# Nanobody variants against an Enterobacterales prophage protein

Target, a prophage protein from Enterobacterales (possibly one domain of it): MTSVLNIDEQLSNVQAVMTALRAMNATVHSVMLKGSQPVIRIARNGHCAKLIENGVARYVLNGVNNNGRFRQGEFEQHGCRIIWSESLH

Starting nanobody (VHH): EVQLVESGGGLVQPGRSLTLSCAASGFTVRINDMGWYRQAPGKQRELVAAIGKDSLMWADSVKGRFTISRDNAKNSIYLQMNSLRPEDTALYYCARLDVRDGYVVYKYWGQGTQVTVSS

This is the structural model for those sequences.
């Protein structure tokens, strides 16, 4: 219901956030438009650590896979949810 | 034809435990990514825990307290919830997911089962 009605708005938000992500040299792995807001997965980089340090981003998910333990960080910008995964050593 | 039926919710006191169950039909739990989401009053749905082929994920808010598991013989998944807190009060949903490199995308929802943690 909510996501279908907002697709043009979601696309506009993605365009805006992509400009910001390019400015921080983020590598975008995927853009997902299902749900109530866009979800953008990026590769971890040094900016992610700075965003965590500054309180703009936070780690909300934990996990374990074949490569060991990992966590998922996220922040919100231009109505989009930006996420990344990083290994815990 | 895909159906997910959650059960096991209820009213419990803080500090107690509950086990939620989700029976699946129309597909095989063993080879699919599955998870539990919850929605508290006035909040958006959030992932609680997920189980994939080679991976597990959980929300930071339930770390060390909740455990997801599956029983392939019963084509079901479970959520063991220990040390329950009032902030765990929510409608809990079972879902079939796509999980890839730590990325979670939900596809299906059941009817949900209510968990209320209160004195």
């Amino acid at each position: 219901m909510t996501s279908v009605l907002n697709i043009d708005e979601q696309l506009s938000n993605v365009q805006a956030v992509m400009t910001a992500l390019r400015a921080m040299n983020a590598t975008v792995h995927s853009v997902m438009l299902k749900g109530s807001q866009p979800v953008i997965r990026i590769a971890r980089n040094g900016h992610c650590a700075k965003l965590i340090e500054n309180g703009v981003a936070r780690y909300v998910l934990n996990g374990v896979n074949n490569n060991g333990r990992f966590r998922q960080g996220e922040f919100e910008q231009h109505g989009c949810r930006i996420i990344w995964s990083e290994s815990l050593h | 034809e895909v159906q997910l039926v959650e059960s096991g919710g209820g009213l419990v006191q803080p500090g107690r435990s509950l086990t939620l169950s989700c029976a699946a039909s129309g597909f095989t739990v063993r080879i699919n990514d599955m998870g539990w989401y919850r929605q508290a009053p006035g909040k958006q749905r959030e992932l609680v825990a997920a189980i994939g082929k080679d991976s597990l994920m959980w929300a930071d808010s339930v770390k060390g307290r909740f455990t997801i598991s599956r029983d392939n013989a019963k084509n079901s998944i479970y959520l063991q919830m220990n040390s329950l807190r009032p902030e765990d009060t929510a409608l809990y949903y079972c879902a079939r997911l796509d999980v890839r490199d730590g990325y979670v995308v939900y596809k299906y929802w059941g009817q949900g089962t209510q968990v209320t943690v209160s004195s």

The site lies along target strand V60–V64. The binder's L56 and W58 in CDR2, with framework residue D60, pair with this strand through backbone hydrogen bonds, while CDR3 rests against target M32, V39, R41 and I83.

All structures and outcomes here come from prediction, and none has been measured. Numbering is sequential along each chain, not by an antibody scheme, and residues belong to the binder unless marked as the target's. Each trial modifies the incumbent, the best design so far, and is compared with it.

## 1. W58->Y and R100->S

With W58->Y in CDR2 and R100->S in CDR3, the design ranks far worse. W58 packs against target N62, G63 and V64, whereas R100 has no stable partner. The variant cannot be placed reliably. Losing the broad indole ring is the likelier cause, though the changes are not separated.

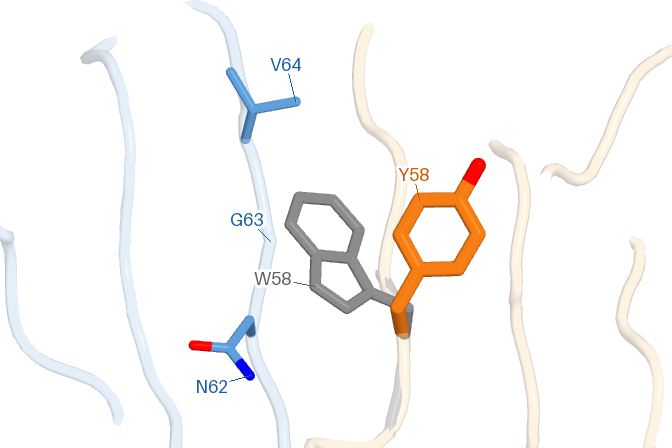
W58->Y overlaid on the incumbent's pose beside target N62, G63 and V64, with the old side chain gray, the new one orange and target residues blue. Dashes in these pictures mark polar contacts in a single prediction; only those that persist from model to model count as bonds in the text.

## 2. W58->K

W58->K alone sends predicted affinity sharply down. No dependable binding mode remains. A flexible, charged lysine probably cannot replace the flat surface that tryptophan lays over target N62–V64, where glycine leaves the backbone exposed.

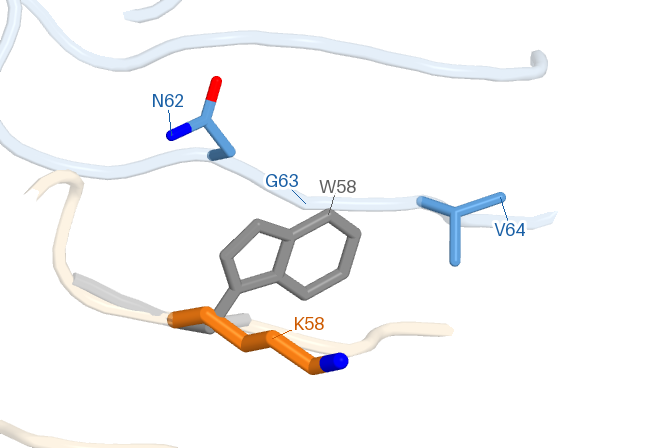
W58->K overlaid on the incumbent's pose, with target N62, G63 and V64.

## 3. W58->F and Y103->W

Combining W58->F with Y103->W in CDR3 underperforms badly in silico. One ring shrinks over the target strand, while the other grows where Y103 meets target M32, V39, R41 and I83. The resulting complex is too uncertain to apportion blame.

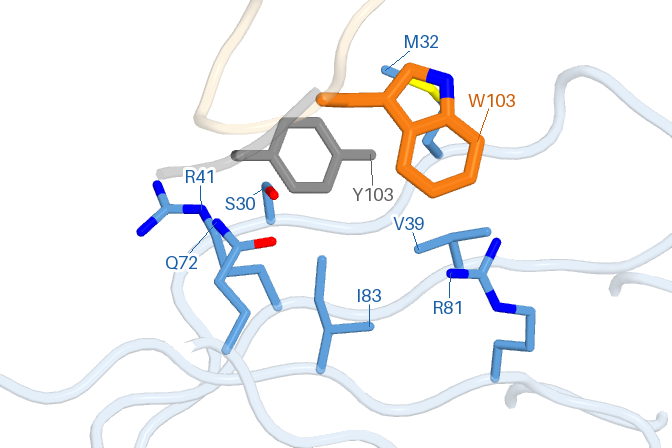
Y103->W among target residues including M32, V39, R41 and I83.

## 4. W58->F and V104->T

The variant carrying W58->F and V104->T is expected to be a much weaker binder. Again, no trustworthy pose emerges. V104 in CDR3 has no consistent target contact, so suspicion falls on the smaller ring at 58, although threonine could also disturb CDR3.

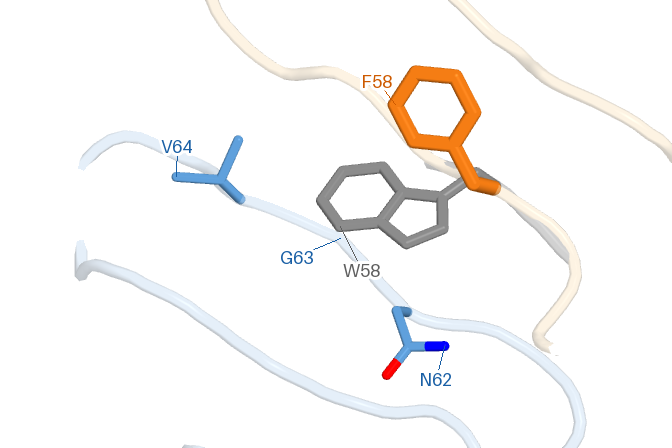
W58->F overlaid on the incumbent's pose, with target N62, G63 and V64.

## 5. G102->Y and Y106->D

G102->Y and Y106->D, both in CDR3, rank better and are carried forward. G102 only grazes target F70, Q72 and S85, and Y102 likewise skims target R41, F70 and Q72. Position 106 has no regular partner before or after. These contacts do not explain the gain, though replacing glycine may restrain the loop.

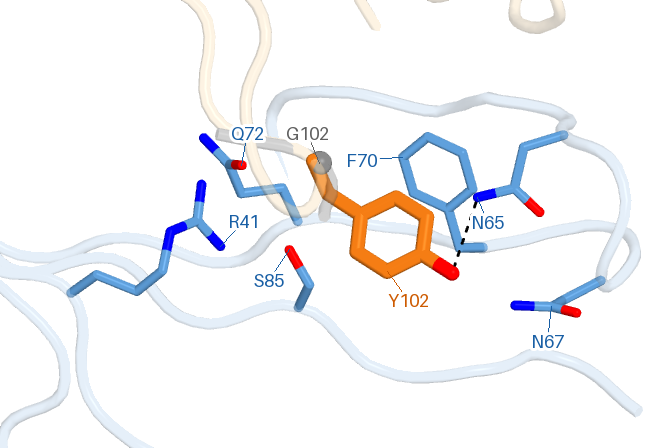
G102->Y near target residues including R41, F70, Q72 and S85.

## 6. D54->L and W58->F

Predicted affinity falls steeply with D54->L and W58->F in CDR2. Leucine touches target N66 as aspartate does. F58 keeps the backbone pairing with target N62 but loses the packing along target N62–V64, suggesting that strand pairing needs the larger ring's support.

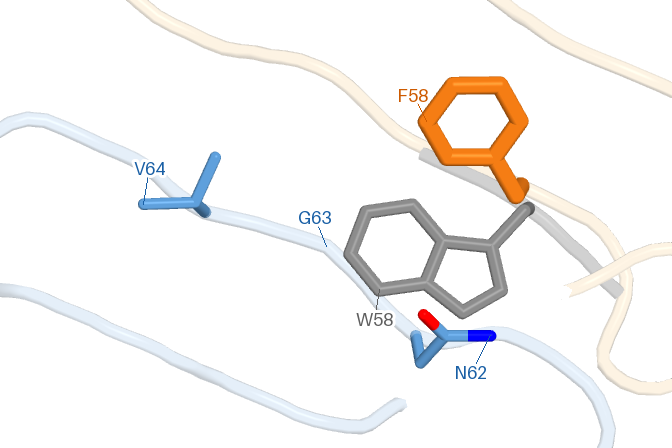
W58->F beside target N62, G63 and V64.

## 7. V105->E

V105->E in CDR3 outperforms the incumbent in silico and replaces it. Valine just brushes target K34, and glutamate makes no lasting contact. A charged side chain may suit this peripheral position, perhaps through solvation or distant attraction to that lysine, but no direct contact explains the result.

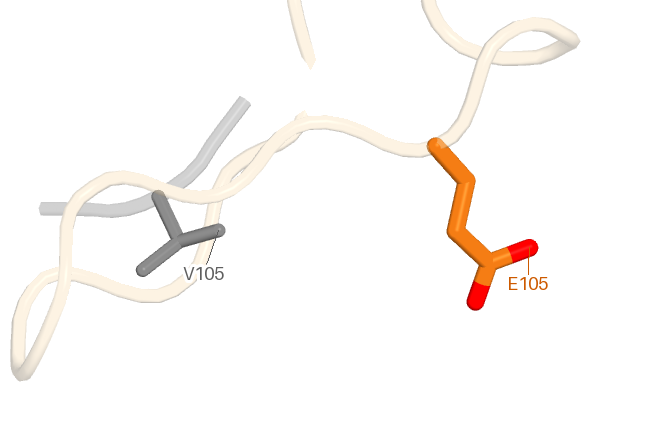
V105->E, with the old binder overlaid on the new pose and no target residue close enough to draw.

## 8. D54->N and D101->T

Together, D54->N and D101->T rank worse. N54 still meets target N66. In CDR3, T101 keeps the packing on target M32 but loses target V39 and the salt bridge to target K34. D98 also loses its bridge to that lysine, while R100's like charge is no longer near it. With attraction and repulsion both removed, the cause is unclear.

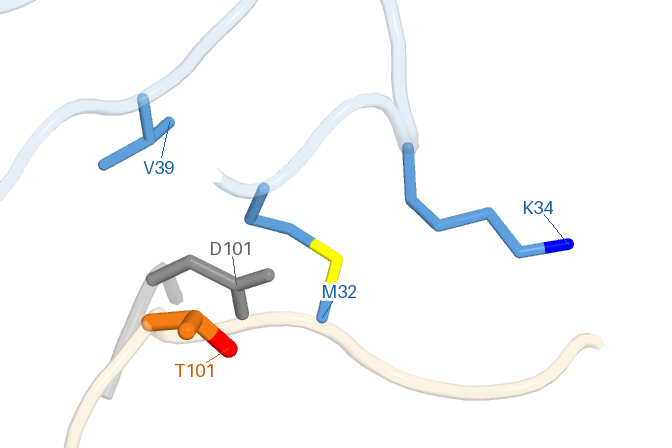
D101->T with target M32, K34 and V39.

## 9. D98->E and D101->G

With D98->E and D101->G in CDR3, predicted affinity rises, and this design becomes the incumbent. Both salt bridges to target K34 disappear, as does R100's unfavorable approach to it. G101 gives up target M32 and V39 and lightly touches target N65.

The binder shifts: framework Q44 now hydrogen-bonds to target S36 and packs against target Q37, and D60 packs against target V60, while L56 and W58 lose their packing on target V64. The new seating may outweigh the losses, but neither change can be credited alone.

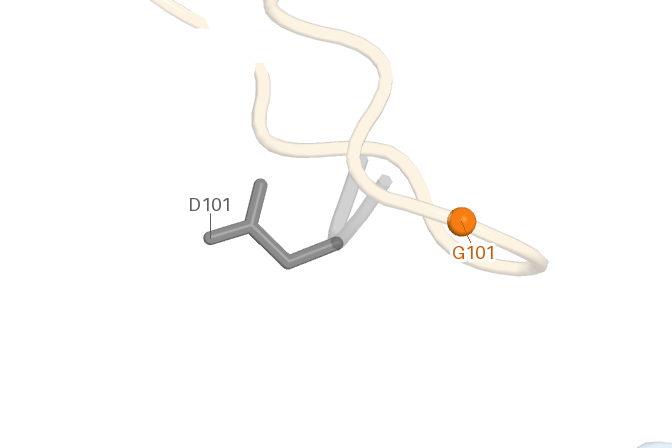
D101->G, with the old binder overlaid on the new pose and no target residue close enough to draw.

## 10. L56->V and Y102->I

L56->V with Y102->I ranks far worse. V56 retains the backbone bond to target V64. In the incumbent, Y102 lies against target F70 and S85, whereas isoleucine contacts target M32 and I83. Q44's contacts vanish, along with Y103's hydrogen bond to the backbone of target S85. New contacts from D54 to target N66 and V99 to target M32 apparently do not compensate.

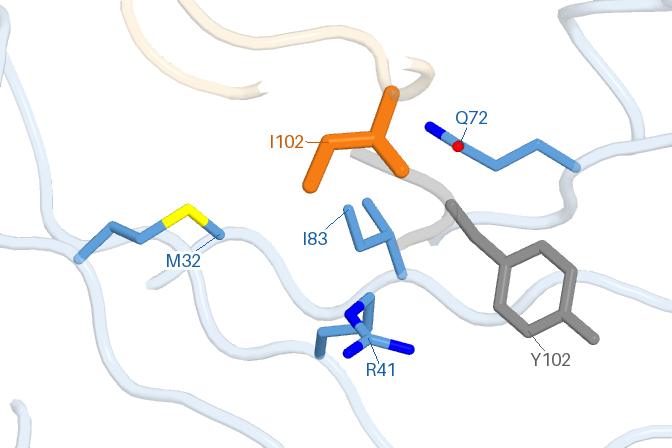
Y102->I with target M32, R41, Q72 and I83, the old binder overlaid on the new pose.

## 11. S55->I and E105->L

S55->I plus E105->L is expected to give a weaker binder. I55 keeps target N65 and adds target F70, while L105 and Y103 both gain target M32. However, Q44 disengages and Y103 loses its bond to the target S85 backbone. The extra hydrophobic packing seems a poor trade for these polar contacts.

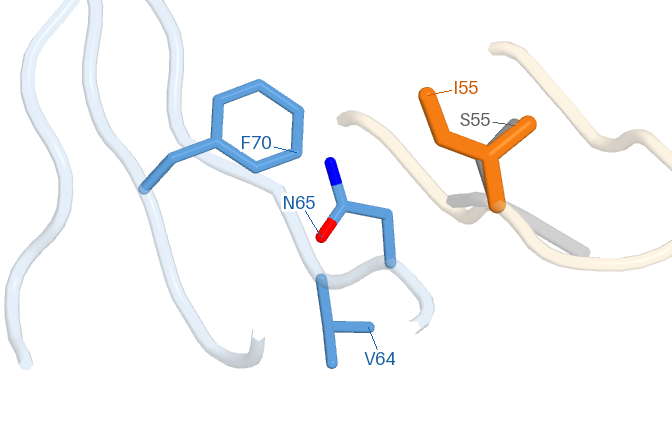
S55->I beside target V64, N65 and F70.

## 12. L56->T and Y103->L

The pair L56->T and Y103->L underperforms by a wide margin in silico. T56 preserves the backbone bond to target V64. Y103 packs against target R41, I83 and S85 and hydrogen-bonds to the last, but leucine holds none of them. The binder moves, separating Q44 from its partners and Y102 from target F70. Losing the tyrosine plausibly drives this, though T56 may contribute.

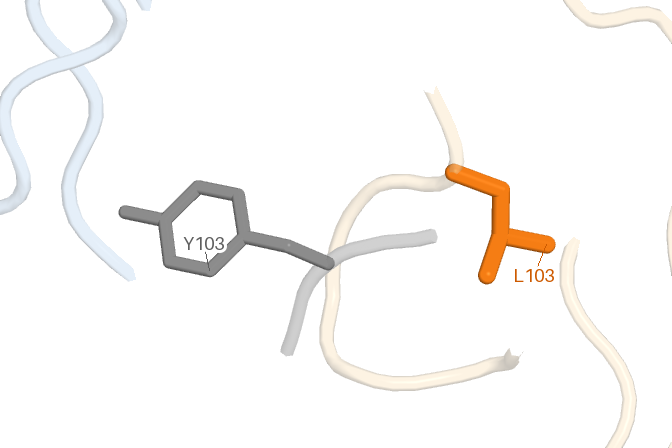
Y103->L, with the old binder overlaid on the new pose and no target residue close enough to draw.

## 13. Y103->F

Predicted affinity falls with Y103->F alone. The ring still sits against target R41 and S85, but the hydrogen bonds to that serine and the packing on target I83 are gone. Since only the hydroxyl is removed, it likely helps fix the ring in place.

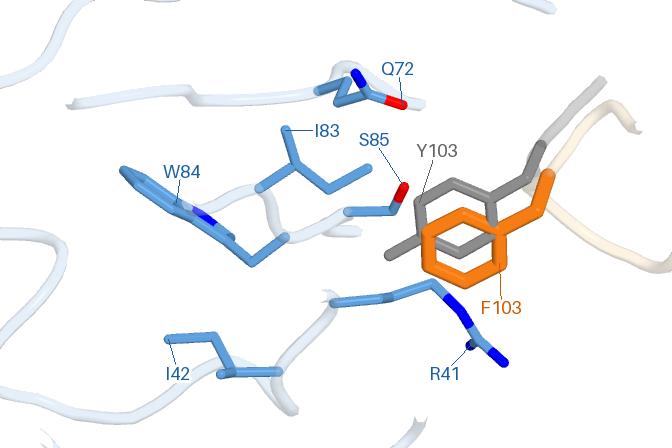
Y103->F among target residues including R41, I83 and S85.

## 14. S55->Q and L56->Q

Introducing S55->Q and L56->Q makes the design rank far worse. Locally, little differs: Q55 touches target N65, and Q56 keeps the backbone bond to target V64. Farther away, W58 regains target V64, but Q44 detaches and Y103 leaves target R41. The effect may therefore be indirect, through the binder's seating.

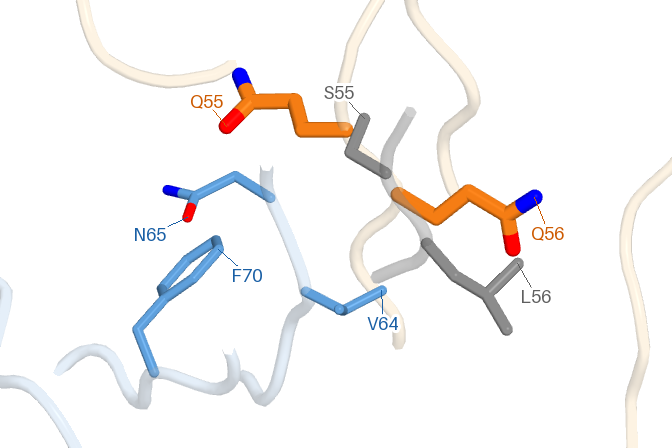
S55->Q and L56->Q with target V64, N65 and F70.

## 15. D54->H and M57->N

A much weaker binder is expected from D54->H and M57->N. In the incumbent, D54 meets target N66 and M57 meets target F70, whereas the variant has no reliable placement. Short, polar asparagine probably suits the phenyl ring less than methionine does, but the histidine's share is unknown.

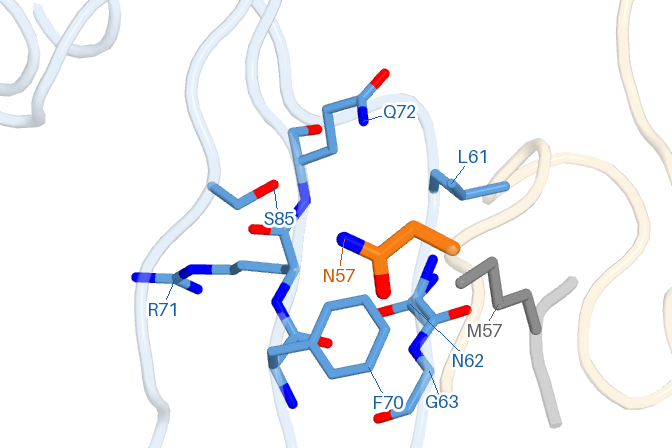
M57->N overlaid on the incumbent's pose, near target residues including L61, G63 and F70.

## 16. G101->Q and Y102->I

G101->Q and Y102->I bring a large fall in predicted affinity. Q101 packs against target M32, while I102 leaves target F70 and S85 for faint contact with target L61, Q72 and R81. The pose changes, Q44 loses its partners, and Y103 exchanges target R41 for target K34. Either change could be redirecting CDR3.

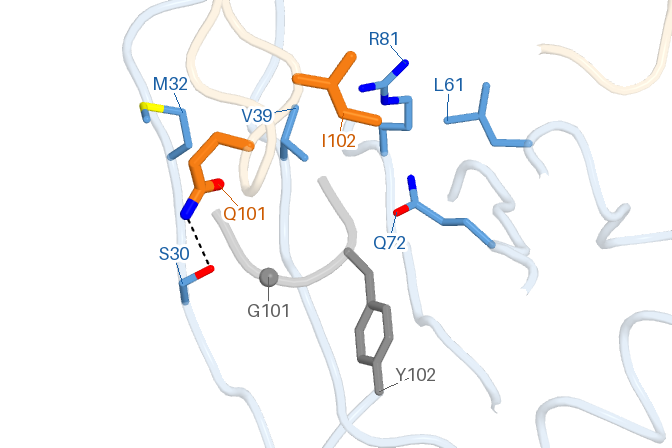
G101->Q and Y102->I near target residues including M32, L61, Q72 and R81, the old binder overlaid on the new pose.

## 17. M57->L and Y103->E

The design with M57->L and Y103->E underperforms in silico. L57 keeps target F70 and adds target L61. E103 forms a salt bridge with target R41 but gives up target I83 and S85. Charge pairing appears not to replace tyrosine's ring and hydroxyl, although the leucine's effect is not isolated.

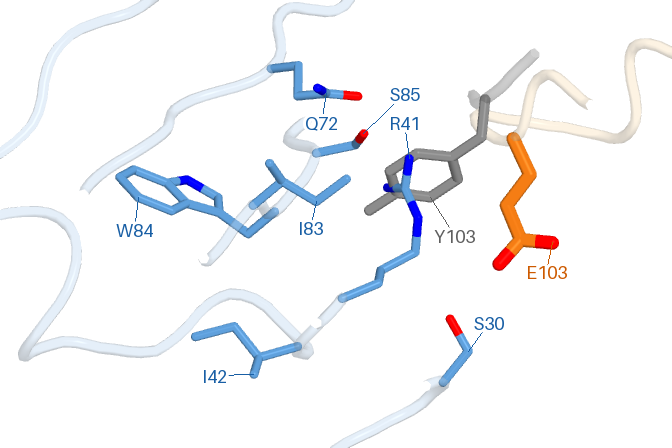
Y103->E among target residues including R41, I83 and S85.

## 18. Y102->G

On its own, Y102->G ranks far worse. The packing on target F70 and S85 gives way to glancing contact with target R41, Q72 and I83. Q44 also lets go, and Y103 loses target R41. This isolates the value of Y102 in the incumbent and suggests that its ring steadies the wider interface.

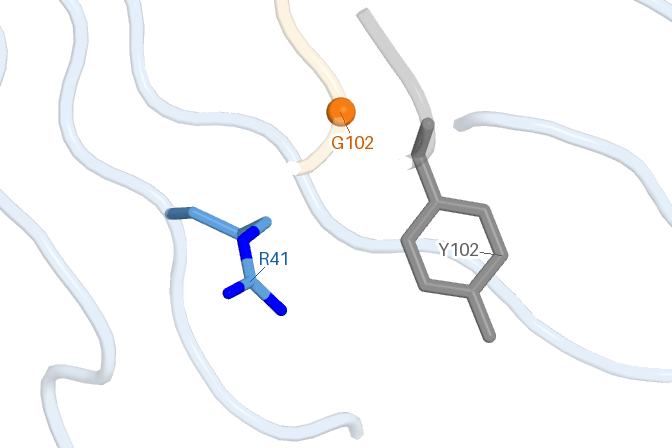
Y102->G with target R41, the old binder overlaid on the new pose.

## The best design

The design from trial 9 is the overall best. It carries D98->E, D101->G, G102->Y, V105->E and Y106->D and ranks far better than the start, with moderate confidence in its predicted interface.

Final sequence: EVQLVESGGGLVQPGRSLTLSCAASGFTVRINDMGWYRQAPGKQRELVAAIGKDSLMWADSVKGRFTISRDNAKNSIYLQMNSLRPEDTALYYCARLEVRGYYVEDKYWGQGTQVTVSS

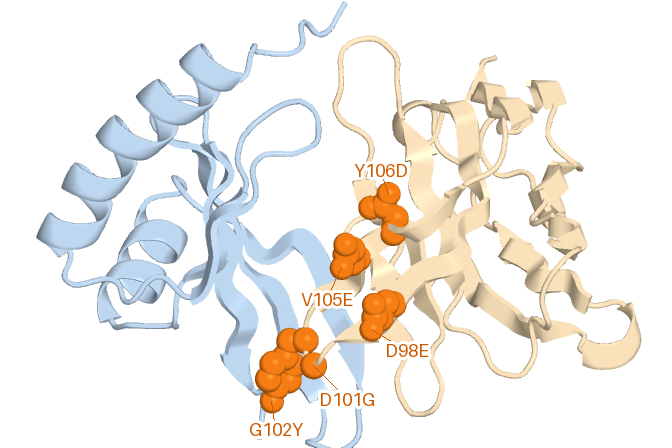
The final complex, with the target pale blue, the binder pale orange and side chains that differ from the start as orange spheres.

## What this target wants

The predictions favor backbone pairing of L56, W58 and D60 with target V64, N62 and V60, respectively. Tryptophan is preferred at 58, where every variant with a replacement ranks far worse. Hydrophobic L47 and M57 flank this strand, covering target L61 and F70.

In CDR3, they favor tyrosine at 102, against target F70 and S85, and at 103, where the ring meets target R41 and I83 and the hydroxyl bonds to target S85. Glutamate is preferred to valine at 105. E98 and G101 are favored as a pair, in a pose that brings Q44 to target S36 and Q37.

The predictions argue against shrinking W58 or replacing either tyrosine. They also disfavor the tested substitutions at 54–57, though each comes with a second change. Extra hydrophobic contact with target M32, or a new salt bridge, brings no predicted gain in variants that give up the hydrogen bonding to the backbone of target S85.